Scientist: The target is the Mth938-like domain-containing protein from Paracoccaceae: MSLLTEANFGASLPIDGYGPGFFRVAGEVHYGNLWLMADQKGDWGGLDDFAALEALSGQIDLLFVGTGPQLAHLPKPLVDALEARGIMCEPMATPTAARSYNVLLSEGRRVGCALLAMPEKV

The starting nanobody, numbered sequentially along its chain, is: EVQLVESGGGLVQPGRSLTLSCAASGFIDSSDYMGWYRQAPGKQRELVAAIVGSLKIYADSVKGRFTISRDNAKNSIYLQMNSLRPEDTALYYCARHYSLGSVIKRVWGQGTQVTVSS

Colleague: Every structure and binding outcome here is predicted rather than measured.

Scientist: The first trial puts proline in place of the binder's Val103, which rests against target Leu4 and Glu6 from CDR3. Is it worth keeping?

Colleague: No, predicted binding declines sharply, and no reliable pose emerges. Proline probably distorts the backbone where CDR3 pairs with the target's N-terminal strand.

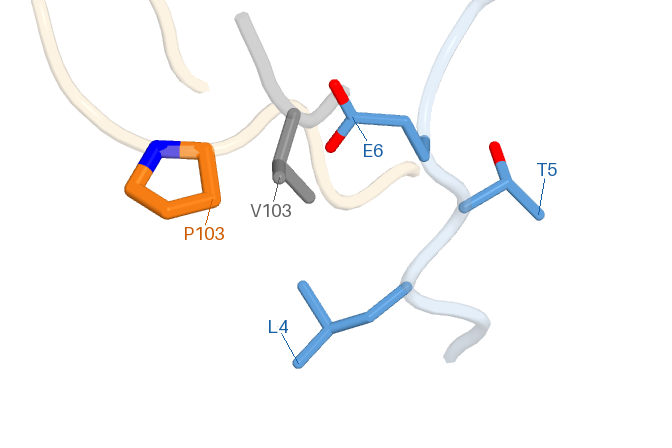
Proline (orange) in place of binder Val103 (gray), overlaid on the earlier pose, with target Leu4, Thr5 and Glu6 (blue). Each close-up shows one of several predicted models, with close polar atoms joined by dashes; the text follows the consensus of the predictions, so the two can differ.

Scientist: How would you characterise lysine in place of Tyr33 in CDR1, with tyrosine in place of Lys105 in CDR3? Tyr33 touches target Val103 and Leu104, and Lys105 touches target Leu4.

Colleague: Predicted binding is impaired. Both new residues keep those contacts, and Lys33 adds a salt bridge to target Glu107, but binder Asp32 loses its bridge to target Arg99. Neither mutation can be blamed alone.

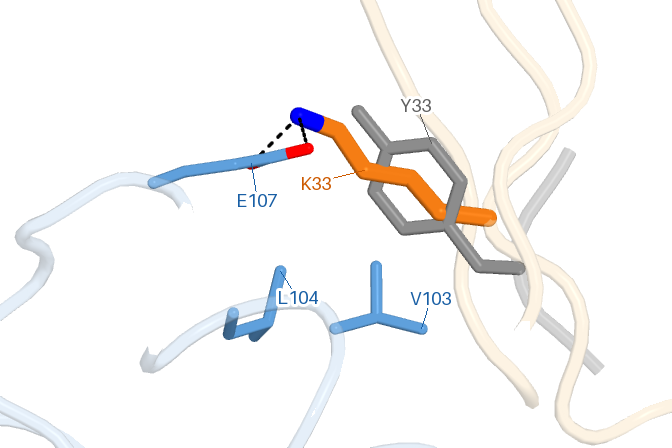
Lysine in place of binder Tyr33, with target Val103, Leu104 and Glu107.

Scientist: In CDR3, Arg106 forms a backbone hydrogen bond with target Leu3 and a salt bridge with target Glu107. Does threonine in its place make a weaker or stronger partner?

Colleague: Much weaker, the prediction suggests. The backbone bond survives, but short, neutral threonine cannot make the salt bridge, which likely explains the drop.

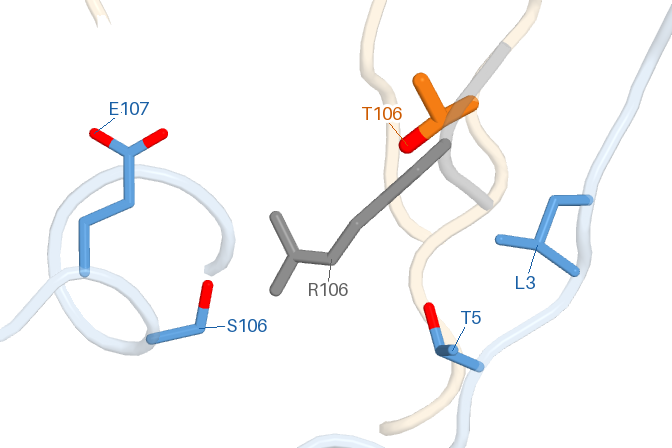
Threonine in place of binder Arg106, with target Leu3 and Glu107.

Scientist: Gly53 in CDR2 only grazes target Glu90 and Met92. Would valine in its place be worth adopting?

Colleague: No, computed binding declines. Valine settles against Met92, but binder Asp29 and Asp32 lose their salt bridges to target Arg99. The added bulk may shift how the nanobody sits.

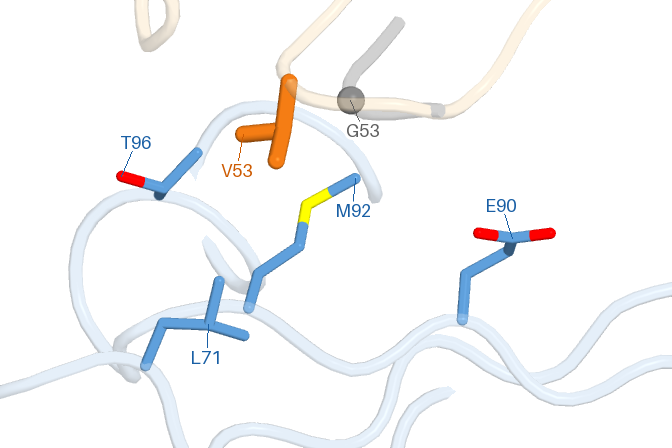
Valine in place of binder Gly53, with target Glu90 and Met92.

Scientist: And what is the outcome with arginine in place of that same Gly53?

Colleague: Severely impaired binding is predicted, with no trustworthy pose. Both replacements suggest that this spot has little room, or needs glycine's backbone flexibility.

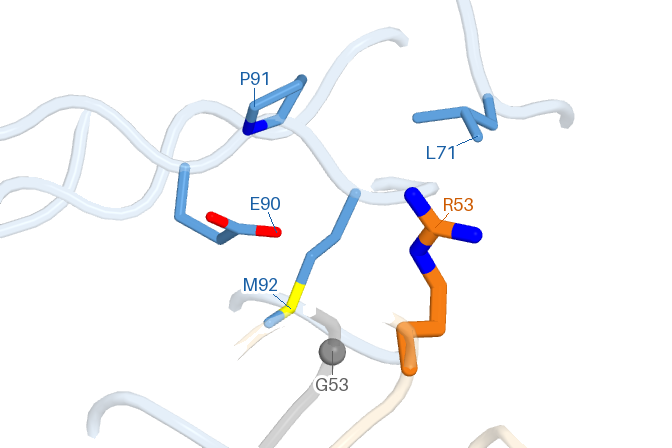
Arginine in place of binder Gly53, with target Glu90, Pro91 and Met92.

Scientist: Ser102 in CDR3 hydrogen-bonds to target Glu6. Is the nanobody a weaker or stronger partner with arginine in its place?

Colleague: Stronger, by prediction. Arginine forms salt bridges with target Glu6 and Asp16 and lies against Phe9 and Pro14, although binder Val103 loses contact with Glu6. Its length and positive charge seem to suit this acidic patch. This becomes the best design so far, and Arg102 carries forward.

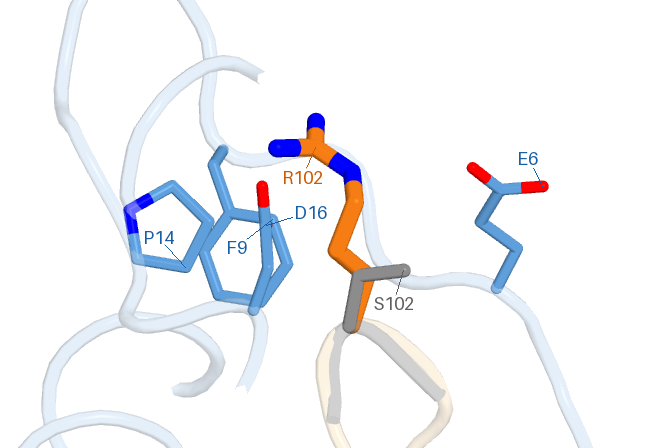
Arginine in place of binder Ser102, with target Glu6, Phe9, Pro14 and Asp16.

Scientist: On that design, would you keep tryptophan in place of binder Arg106, the partner of target Leu3 and Glu107?

Colleague: No, predicted binding falls steeply. As with threonine, the backbone bond stays and the salt bridge goes. In both variants binder Tyr33 gains a hydrogen bond to Glu107, apparently a poor substitute for the charge pair.

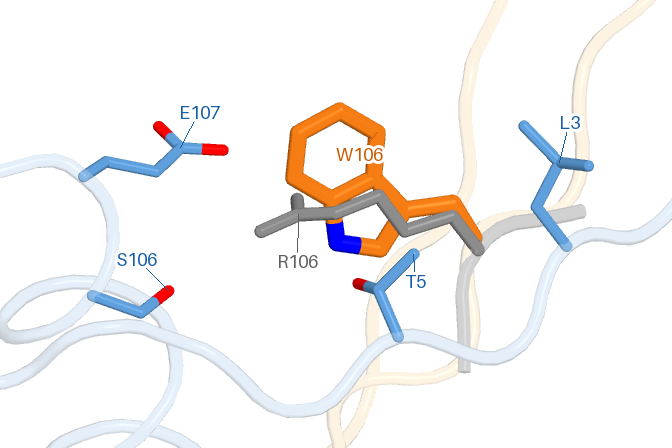
Tryptophan in place of binder Arg106, with target Leu3 and Glu107.

Scientist: Ser99 in CDR3 touches and hydrogen-bonds to target Asn102. Characterise the effect of aspartate in its place.

Colleague: Modelled binding is greatly impaired. There is no dependable pose to inspect, but a larger, charged group may fit poorly against this target helix.

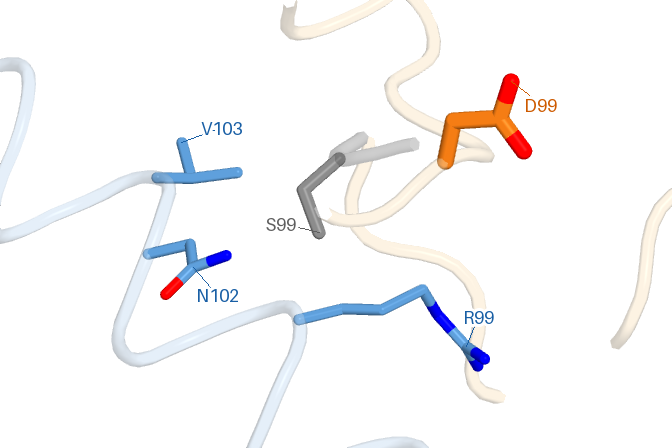
Aspartate in place of binder Ser99, with target Arg99, Asn102 and Val103.

Scientist: Binder Lys105 lies against target Leu4. Is the variant with proline in its place weaker or stronger?

Colleague: Far weaker in the prediction, with no convincing placement. Its neighbours, binder Ile104 and Arg106, both make backbone bonds to the target strand, and proline's ring plausibly disrupts that pairing.

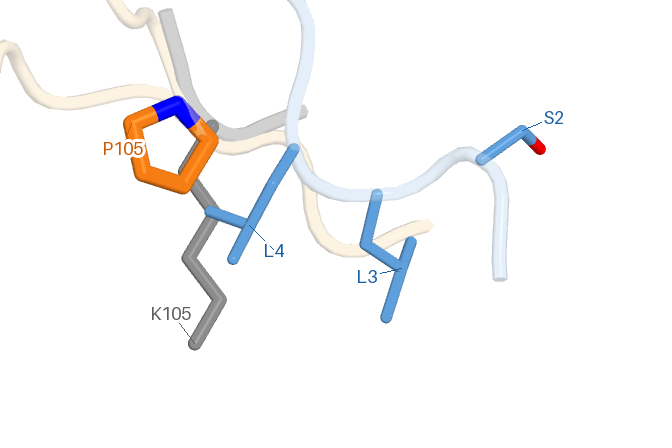
Proline in place of binder Lys105, with target Ser2, Leu3 and Leu4.

Scientist: Suppose the binder has tyrosine in place of Ser99 and lysine in place of Arg102. The serine bonds to target Asn102, and the arginine bridges target Glu6 and Asp16. Is the pair worth keeping?

Colleague: No, expected binding declines heavily, and the pose is uncertain. Tyrosine may crowd the helix, or lysine may fail to span both acids; this trial cannot separate them.

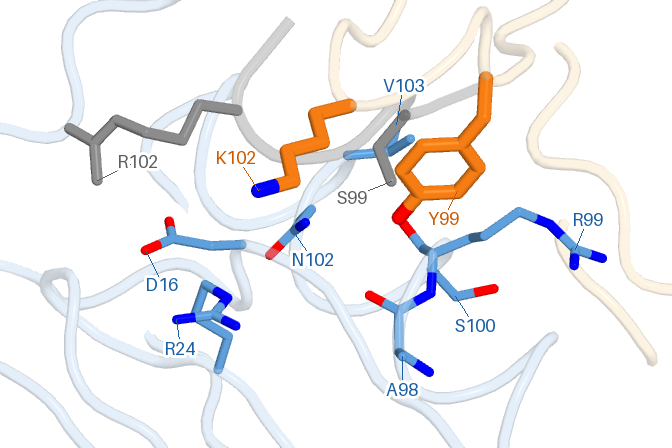
Tyrosine and lysine in place of binder Ser99 and Arg102, overlaid on the earlier pose, with target Asp16, Arg99 and Asn102.

Scientist: In the best design so far, Asp29 in CDR1 only brushes target Thr96 and Arg99. How does phenylalanine in its place fare?

Colleague: Predicted binding improves, so Phe29 joins Arg102 in the best design so far. The ring makes only marginal contact with target Arg99, so the contacts do not explain the gain.

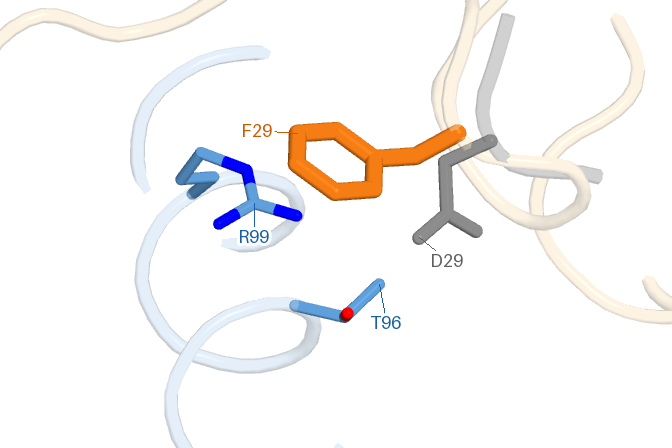
Phenylalanine in place of binder Asp29, with target Thr96 and Arg99.

Scientist: Now CDR3 takes phenylalanine in place of Tyr98 and valine in place of Ile104. Tyr98 leans on target Arg99, while Ile104 bonds through its backbone to target Thr5 and touches target Val103 and Ser106. Weaker or stronger?

Colleague: Weaker, as modelled. Phe98 leaves Arg99 and scarcely reaches target Val103. Val104 still pairs with Thr5 but trades its helix contacts for target Ala7. Either loss of packing could be responsible.

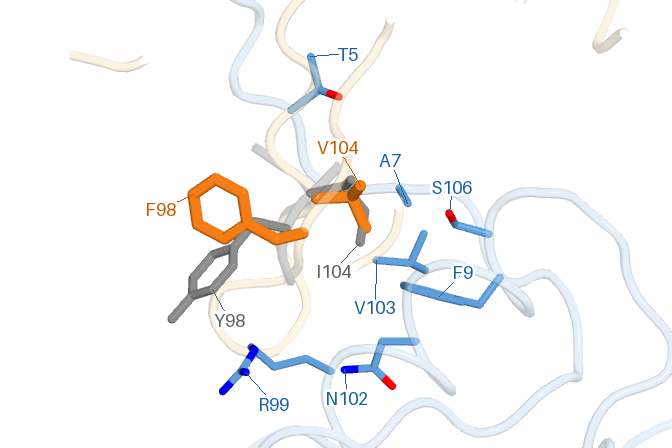
Phenylalanine and valine in place of binder Tyr98 and Ile104, with target Thr5, Ala7, Arg99 and Val103.

Scientist: His97 in CDR3 sits against target Val103. Would leucine in its place be worth adopting?

Colleague: Not especially; predicted binding barely changes. Leucine touches target Val103 and Glu107, seemingly filling the space about as well. His97 stays in the best design so far.

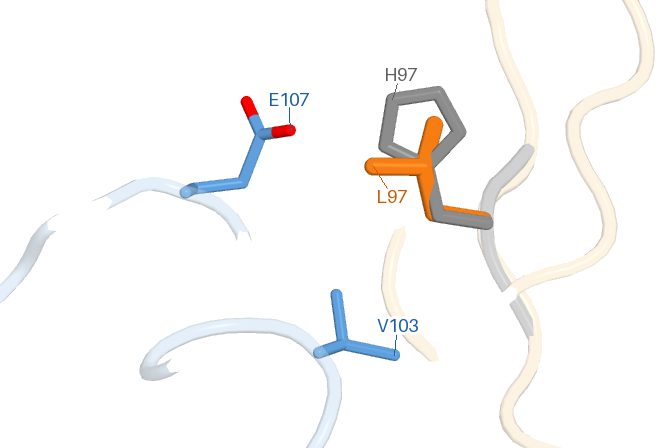
Leucine in place of binder His97, with target Val103 and Glu107.

Scientist: Characterise tyrosine in place of both Leu55 in CDR2 and Gly101 in CDR3. Leu55 contacts target Leu62 and Met88, and Gly101's backbone bonds to target Asn102.

Colleague: Computed binding is impaired. Those contacts persist and Tyr101 reaches target Asp16 and Gly17, while binder Ser99 loses its packing against Asn102. Crowding by either ring is possible, but the cause is unclear.

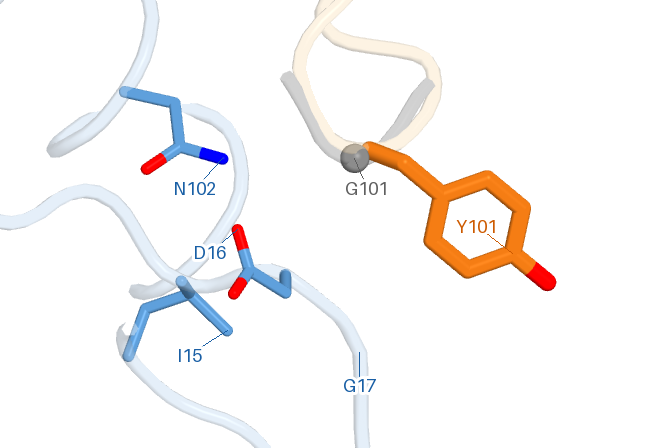
Tyrosine in place of binder Gly101, with target Asp16, Gly17 and Asn102.

Scientist: Val107 in CDR3 touches target Ser2. Does methionine in its place give a weaker or stronger partner?

Colleague: Apparently neither, going by the prediction. Methionine also touches Ser2, so extra nonpolar length seems to add little, and it is not kept.

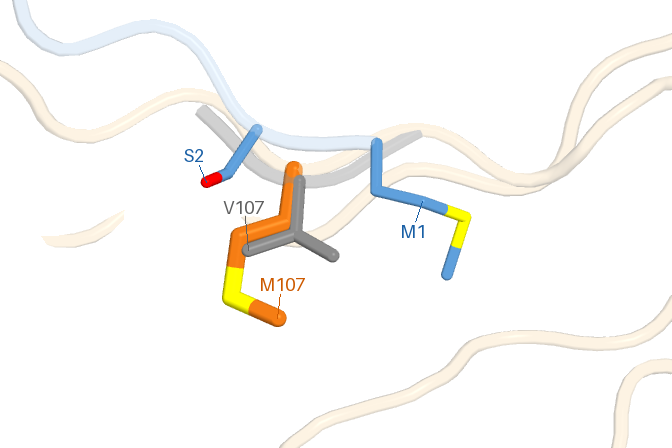
Methionine in place of binder Val107, with target Met1 and Ser2.

Scientist: Would you keep leucine in place of binder His97 together with serine in place of binder Val107? The old residues touch target Val103 and Ser2, respectively.

Colleague: Yes, predicted binding improves, and both are kept. Leu97 contacts target Val103 and Glu107, Ser107 adds a hydrogen bond to target Ser2, and binder Arg102 gains a backbone bond to target Ala7. Since leucine alone changes little, serine's hydroxyl probably matters, either by itself or in combination with leucine.

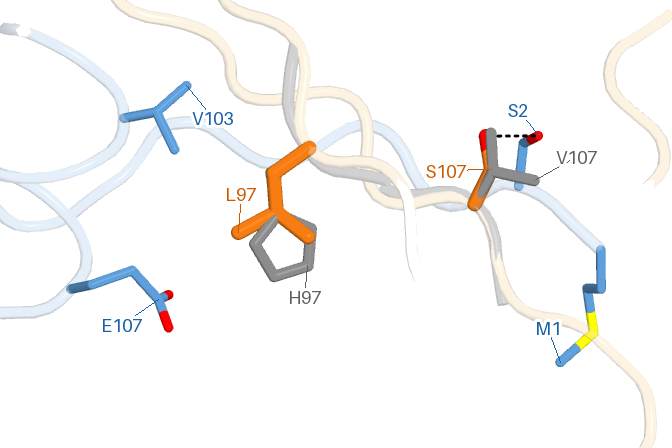
Leucine and serine in place of binder His97 and Val107, with target Ser2, Val103 and Glu107.

Scientist: Which design ranks highest overall?

Colleague: The one with Phe29, Leu97, Arg102 and Ser107, predicted to bind far better than the start: EVQLVESGGGLVQPGRSLTLSCAASGFIFSSDYMGWYRQAPGKQRELVAAIVGSLKIYADSVKGRFTISRDNAKNSIYLQMNSLRPEDTALYYCARLYSLGRVIKRSWGQGTQVTVSS

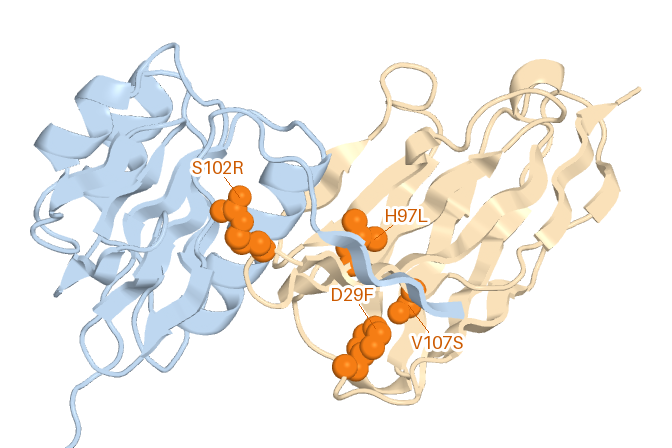
The whole final complex, with the target pale blue, the binder pale orange and the mutated side chains as orange spheres.

Scientist: So what does this target want from a binder?

Colleague: The predictions favor a strand whose backbone pairs with the target's N-terminal stretch: binder Arg102, Ile104, Arg106 and Trp108 meet target Ala7, Thr5, Leu3 and Met1. They favor arginine at binder position 102 for target Glu6 and Asp16, and at 106 for target Glu107. Small hydroxyl side chains suit binder positions 99 and 107, facing target Asn102 and Ser2.

Binder Tyr33, Leu97 and Ile104 supply nonpolar cover for target Val103, while CDR2's Val52 and Leu55 meet target Phe64 and Leu62. Phenylalanine is favored over aspartate at binder position 29, for no evident reason.

On the binder, the predictions argue against proline in the pairing strand, bulk at Gly53, aspartate at position 99 and losing the positive charge at 106.